Researcher: How can a nanobody grip a surface where greasy side chains sit among charged ones, and where each polar group it buries needs a partner to replace water? The target is a DNA-binding protein from Thermofilum.

Target sequence: MGFTAASMLARVESLEKLSYAKVTRLRLGDGQRKVEVEIPDRVLAEAGLTPGEGDLLEVEVRKELGDTRDWDIVMRGEVYLKRSNPPRVYVSLWGLQLVLEDPEALKNFDIGDKLYLFIRAKK

Starting nanobody: QVQLVESGGGLVQPGGSLRLSCAASRSILDFYSSGWYRQAPGKERESVASHYSDGSTYYADSVKGRFTISRDNAKNTVYLQMNSLKPEDTAVYYCTTVEKETGYKSWGQGTQVTVSS

Modeller: Every structure and effect on binding here comes from a prediction model, so treat them as plausible guesses rather than measurements. Numbering is sequential along each chain, not by an antibody scheme. Substitutions are always in the binder, and each variant is compared with the parent sequence, the best design so far. The starting nanobody has no reliable placement on the target.

Researcher: What does L29S/D54S/Y58E/Y104L do?

Modeller: It scores below the parent sequence. All three binding loops, the CDRs, change, but neither version docks convincingly, so no contacts explain the drop.

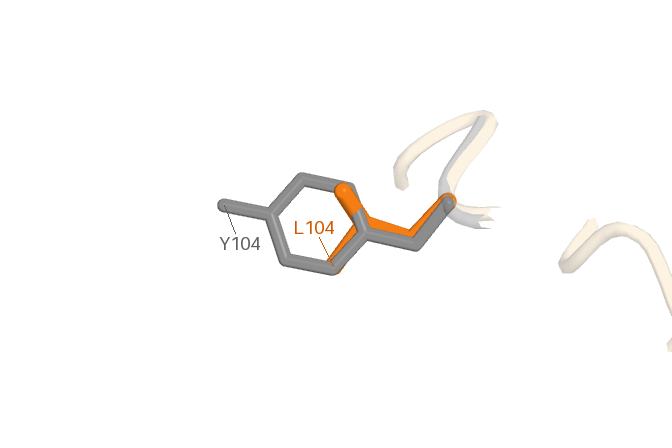
Y104L, with the old side chain gray and the new one orange; target residues, blue in close-ups, are too distant to be drawn. Throughout, dashed lines are the polar contacts of just the one model drawn; the text counts only contacts that most of the models share.

Researcher: And Y52A/Y58V/Y104H/K105R?

Modeller: That is predicted to diminish binding. CDR2 loses two aromatic rings and CDR3 exchanges a tyrosine and a lysine, while the placement stays uncertain.

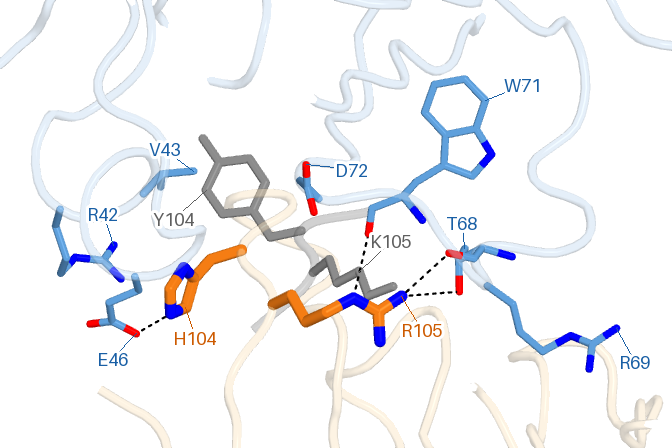
K105R/Y104H with target residues including Arg42, Glu46, Trp71 and Asp72.

Researcher: What about G103L/K105T?

Modeller: It also scores below the parent sequence. CDR3 gives up a flexible glycine and a positive charge without finding a definite position.

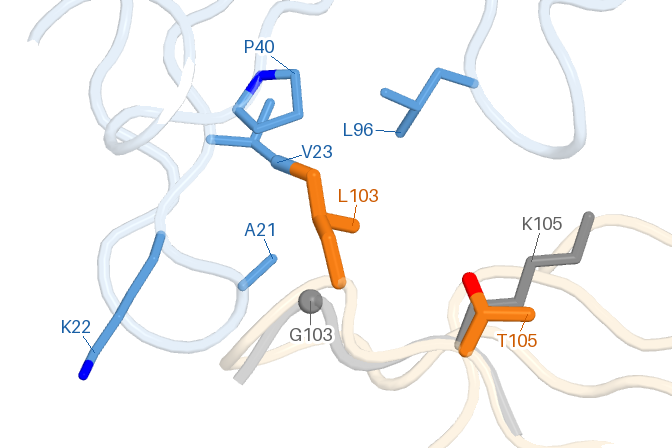
G103L/K105T with target Ala21, Lys22, Val23, Pro40 and Leu96.

Researcher: How does E101Y/Y104V fare?

Modeller: The pair is predicted to diminish binding. CDR3 becomes more hydrophobic, yet no trustworthy interface appears.

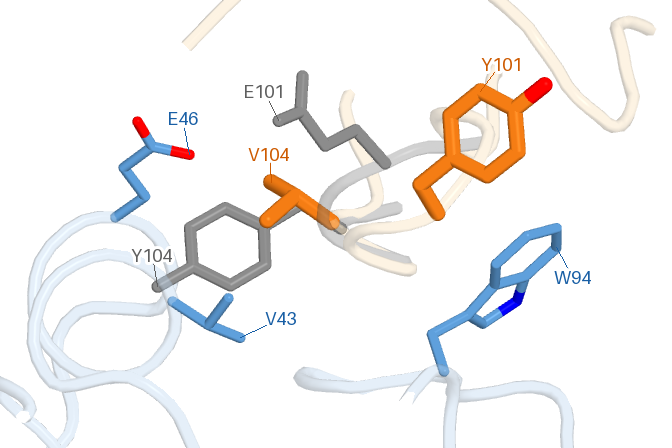
Y104V/E101Y with target Val43, Glu46 and Trp94.

Researcher: And Y32R/S50T/K100R/T102A?

Modeller: This scores below the starting sequence, which remains the parent. It adds a positive charge to CDR1 and keeps one at binder position 100, with the docking still unresolved.

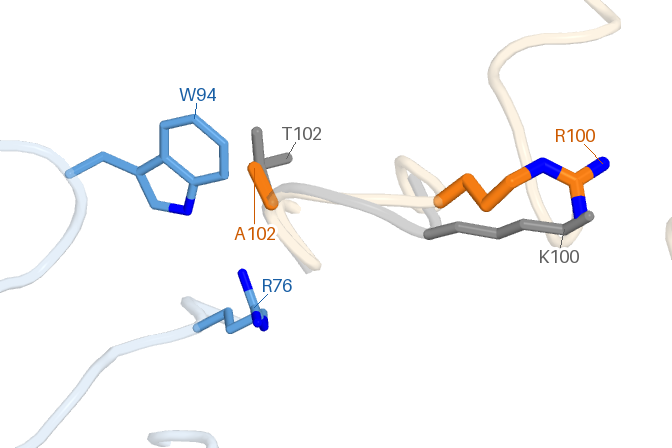
T102A/K100R with target Arg76 and Trp94.

Researcher: What happens with K100D?

Modeller: It is predicted to boost binding and is carried forward. The nanobody now takes a definite position, with Asp100 in CDR3 just grazing target Arg76. Reversing the charge may relieve repulsion from that arginine, though so faint a contact makes this only an inference.

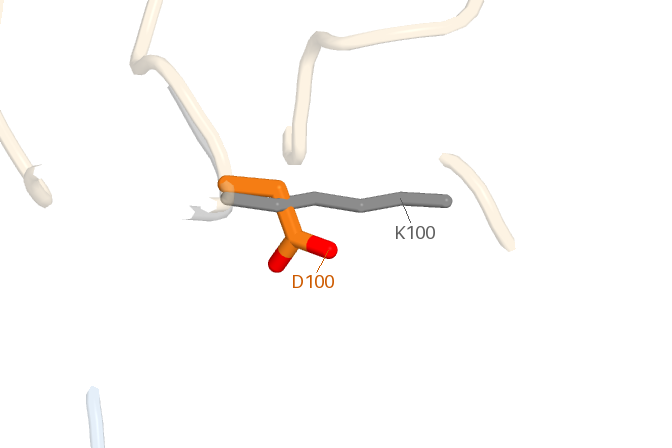
K100D, with no target residue near enough to be drawn.

Researcher: What does E99D/Y104I do?

Modeller: It scores above the parent sequence, and both substitutions stay. Neither acid at binder position 99 holds a steady target contact. Binder Tyr104 rests against target Met75, whereas Ile104 only brushes target Val43 and Val74. A compact, branched side chain may suit that greasy patch, but the contacts don't explain the gain or say which substitution supplies it.

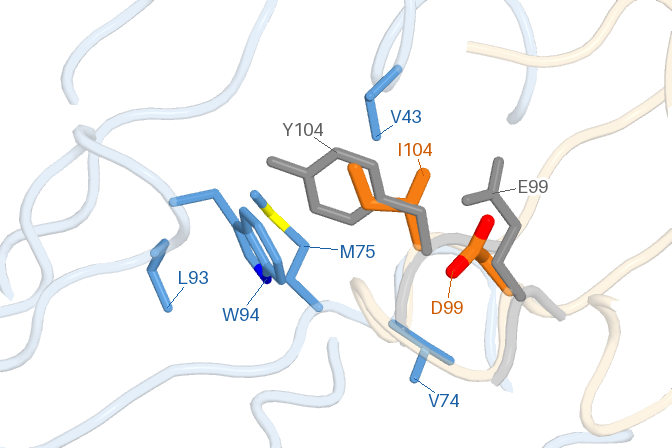
Y104I/E99D with target Val43, Val74, Met75, Leu93 and Trp94.

Researcher: And T102E/K105L?

Modeller: That scores far below the parent sequence. In the parent, binder Thr102 and Lys105 make backbone-to-backbone hydrogen bonds with target Arg76 and Val74, laying CDR3 along a target strand. Thr102 also leans on target Trp94, and Lys105 bonds to the backbone of target Thr68 and Trp71. The variant cannot be placed reliably, so the cause is unclear.

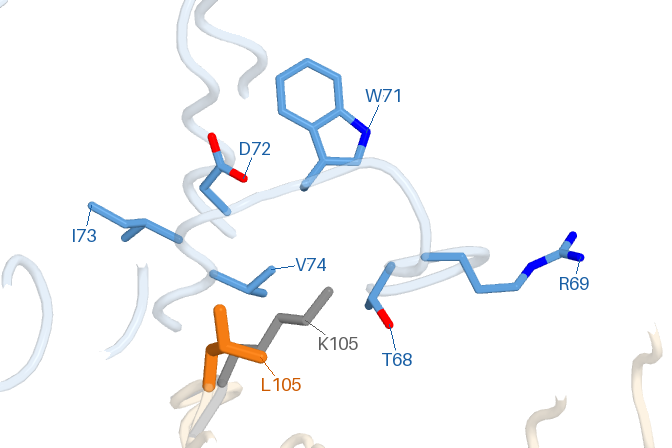
K105L with target Thr68, Arg69 and Trp71 through Val74.

Researcher: What about D100S/T102E?

Modeller: It scores about level with the parent sequence, which stays. Binder Ser100 grazes target Arg76 as the aspartate does, and binder Glu102 keeps the backbone bond to target Arg76 and the contact with Trp94. Binder Val2 loses a backbone hydrogen bond to target Arg42. Position 102 may tolerate the exchange because its bond uses the main chain.

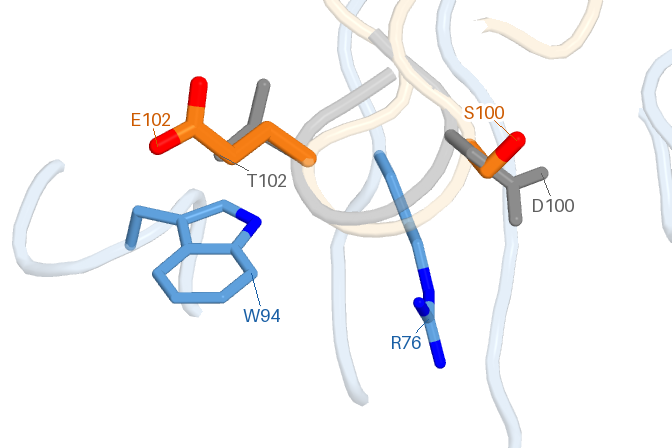
T102E/D100S with target Arg76 and Trp94.

Researcher: How does L29S/D54S/V98F/T102E fare?

Modeller: It is predicted to boost binding greatly and becomes the parent sequence. Binder Val98 touches target Leu65 and Thr68, while Phe98 reaches target Leu65, Val74 and Tyr116, plausibly covering that hydrophobic patch better. Binder Glu102 now makes a backbone hydrogen bond to target Trp94 in place of Arg76. Binder positions 29 and 54 have no lasting contacts before or after.

Elsewhere, binder Tyr32 and Ser33 gain contacts with target Thr68, and binder Gln1 bonds to target Glu46. Binder Val2 and Glu101 let go of target Arg42 and Trp94, respectively. With four substitutions together, none can take sole credit.

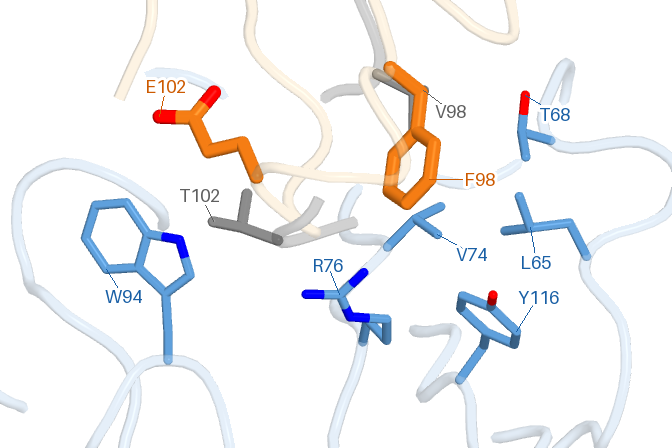
V98F/T102E with target Leu65, Thr68, Val74, Arg76, Trp94 and Tyr116.

Researcher: And S33T/S34T/E102S/K105L?

Modeller: This scores far below the parent sequence. It alters three contacting residues: binder Ser33 bonds to target Thr68, binder Glu102 to target Trp94, and binder Lys105 to the target backbone. Added methyl groups might crowd CDR1, but without a credible docking the blame cannot be assigned.

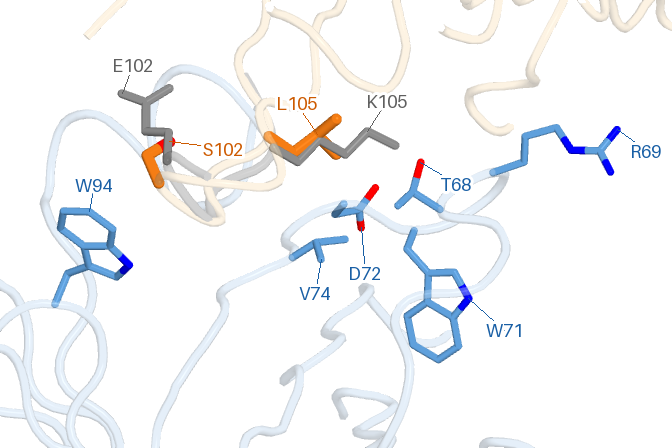
K105L/E102S with target residues including Thr68, Trp71, Val74 and Trp94.

Researcher: What does Y58I/D100W do?

Modeller: It is predicted to diminish binding sharply, and the placement becomes uncertain. In the parent, Tyr58 in CDR2 lies against target Arg69. Binder Asp100 by now forms a salt bridge and a backbone hydrogen bond with target Arg76, bonds to Tyr116, and nestles against that tyrosine and Leu65. Bulky, neutral tryptophan cannot supply the salt bridge, though losing the CDR2 ring may matter too.

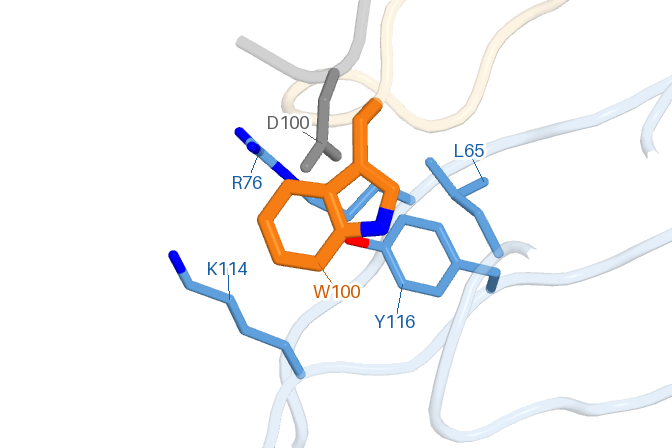
D100W with target Leu65, Arg76, Lys114 and Tyr116.

Researcher: What about Y32F?

Modeller: It scores far below the parent sequence. Tyr32 in CDR1 touches target Leu65 and Thr68 and hydrogen-bonds to the backbone of Gly66. Phenylalanine keeps only the Leu65 contact. Binder Ser33, Asp100 and Ile104 also lose contacts with target Thr68, Leu65 and Val43, respectively, while binder Gln3 gains one with target Arg42. Only a hydroxyl is removed, which suggests that its bond helps seat the wider interface.

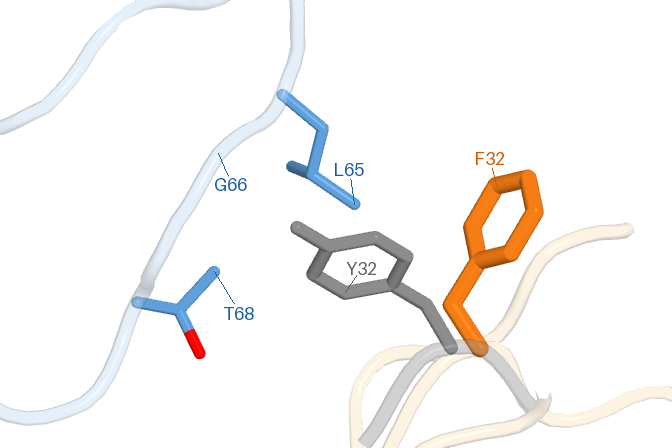
Y32F with target Leu65, Gly66 and Thr68.

Researcher: And D100K/E102T/I104Y/K105L?

Modeller: That set is predicted to diminish binding greatly, leaving no dependable complex. Lysine replaces the acid paired with target Arg76, and tyrosine replaces binder Ile104, which in the parent fits among target Val43, Met75 and Trp94. Repulsion and crowding are both plausible, but neither is isolated.

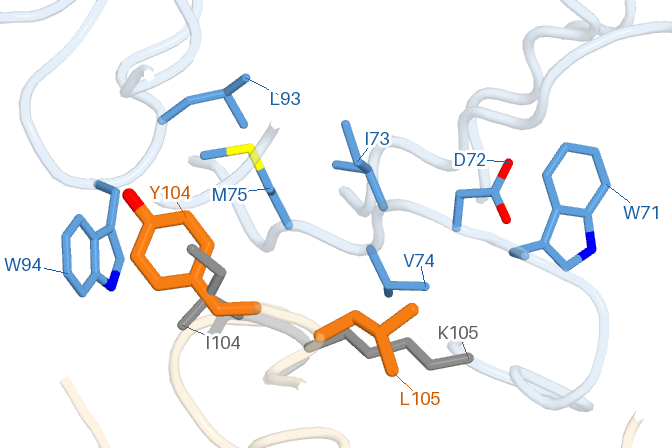
K105L/I104Y with target Trp71 through Met75, Leu93 and Trp94.

Researcher: How does F98V/D100K fare?

Modeller: Restoring these two starting residues scores far below the parent sequence. Binder Val98 touches target Leu65 and Thr68 but misses Val74 and Tyr116, and binder Lys100 keeps none of the aspartate's contacts. Binder Glu102 gains a backbone bond with target Arg76, but binder Tyr32 and Ser33 release target Thr68, and binder Gln1 loses its bond to target Glu46. The phenylalanine and aspartate together appear to anchor CDR3.

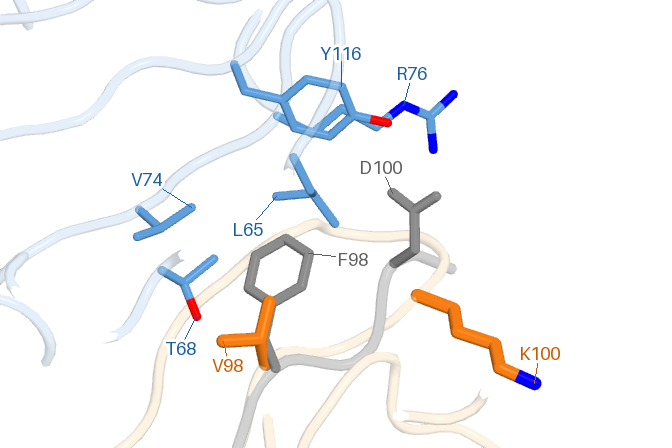
F98V/D100K with target Leu65, Thr68, Val74, Arg76 and Tyr116.

Researcher: What happens with G103N?

Modeller: It is predicted to diminish binding severely. Binder Gly103 pairs its backbone with that of target Arg76, and with asparagine the nanobody has no settled position. The pairing may need glycine's small size or its unusual freedom of backbone angles.

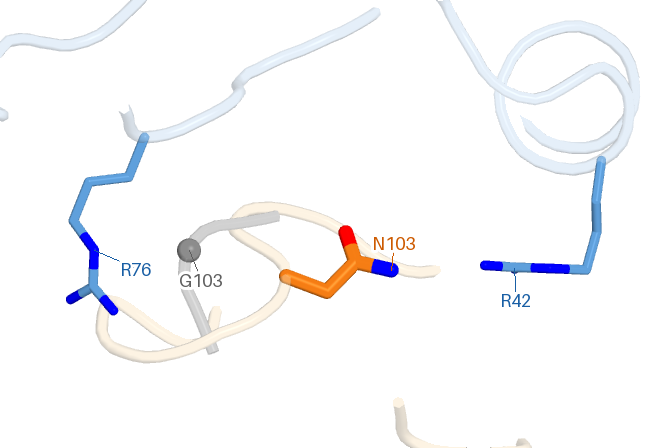
G103N with target Arg42 and Arg76.

Researcher: And F98L?

Modeller: This scores far below the parent sequence and cannot be docked with confidence. Leucine is still hydrophobic, so greasiness alone seems insufficient. The broad, flat ring probably spans target Leu65, Val74 and Tyr116 in a way that neither leucine nor valine can.

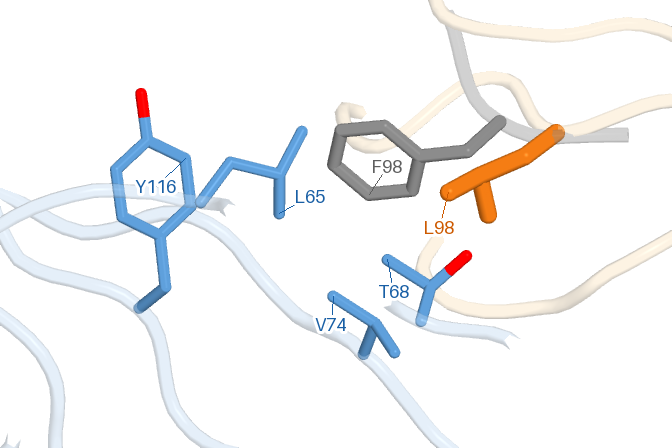
F98L with target Leu65, Thr68, Val74 and Tyr116.

Researcher: What about Y32N/Y58F/G103N/S106G?

Modeller: It is predicted to diminish binding steeply, again without a reliable placement. It removes the tyrosine that bonds to target Gly66 and repeats G103N, which is costly alone. The effects of changing binder Tyr58, beside target Arg69, and binder Ser106, which skims target Glu46, cannot be separated out.

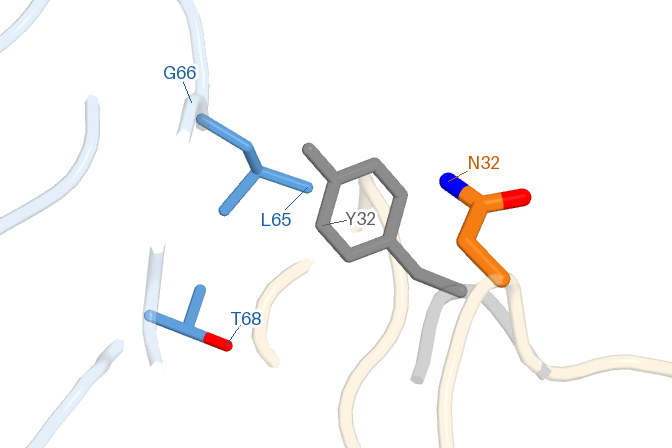
Y32N with target Leu65, Gly66 and Thr68.

Researcher: What does D30S/K105L do?

Modeller: It scores above the parent sequence and is kept. Binder Leu105 gives up the lysine's hydrogen bonds to the backbone of target Thr68 and Trp71, but retains both packing and backbone pairing with target Val74. Binder position 30 has no steady contact either way. Against target Arg69, binder Ser50 gains a contact and binder Tyr37 loses one.

Leucine may suit the neighbouring valine while costing less to bury than a charge, although D30S could contribute. The earlier variants containing K105L score poorly, so their other substitutions or their context probably matter.

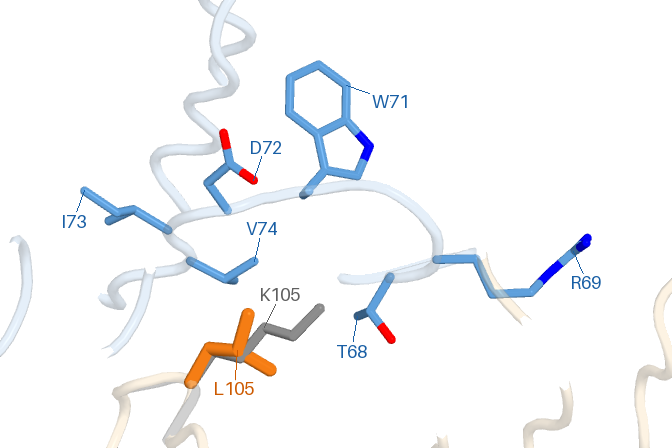
K105L with target Thr68, Arg69, Trp71, Asp72, Ile73 and Val74.

Researcher: Which design comes out best overall?

Modeller: That one, which scores far above the start and has a confidently predicted interface. It carries L29S/D30S/D54S/V98F/E99D/K100D/T102E/Y104I/K105L.

Its sequence is: QVQLVESGGGLVQPGGSLRLSCAASRSISSFYSSGWYRQAPGKERESVASHYSSGSTYYADSVKGRFTISRDNAKNTVYLQMNSLKPEDTAVYYCTTFDDEEGILSWGQGTQVTVSS

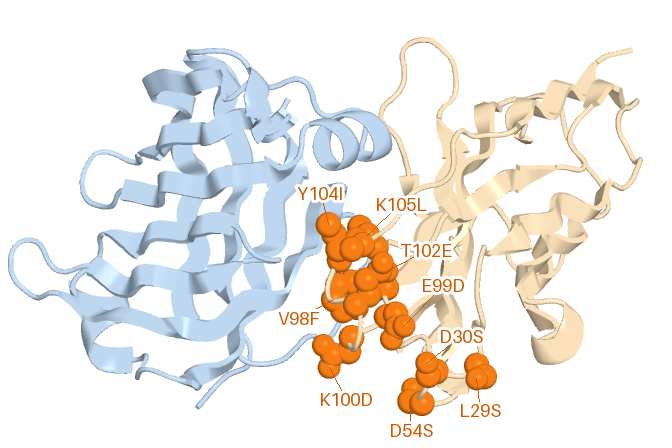
The whole final complex, with the target pale blue, the binder pale orange and side chains that differ from the start as orange spheres.

Researcher: So what does this target want from a binder?

Modeller: The predictions favor a CDR3 that runs along the target strand from Val74 to Arg76, pairing backbones through binder Gly103 and residue 105. They favor phenylalanine at binder position 98, over target Leu65, Val74 and Tyr116, and aspartate at binder position 100, which ends up in salt bridges with target Arg76 and Lys114. Binder Ile104 and Leu105 provide aliphatic packing, though neither is tested alone, and position 102 can take threonine or glutamate, depending on context.

Outside CDR3, the favored design holds the target loop from Leu65 to Arg69 with binder Tyr32, Ser33, Ser50, Tyr52 and Tyr58. The framework joins in: binder Arg45 forms a salt bridge with target Asp72, and binder Trp107 rests on target Glu46 and Ala47.

In the binder, the predictions argue against a positive charge at 100, a smaller aliphatic residue at 98, replacing Gly103, or removing the Tyr32 hydroxyl. Even substitutions that look conservative, such as Y32F and F98L, carry a large predicted cost here.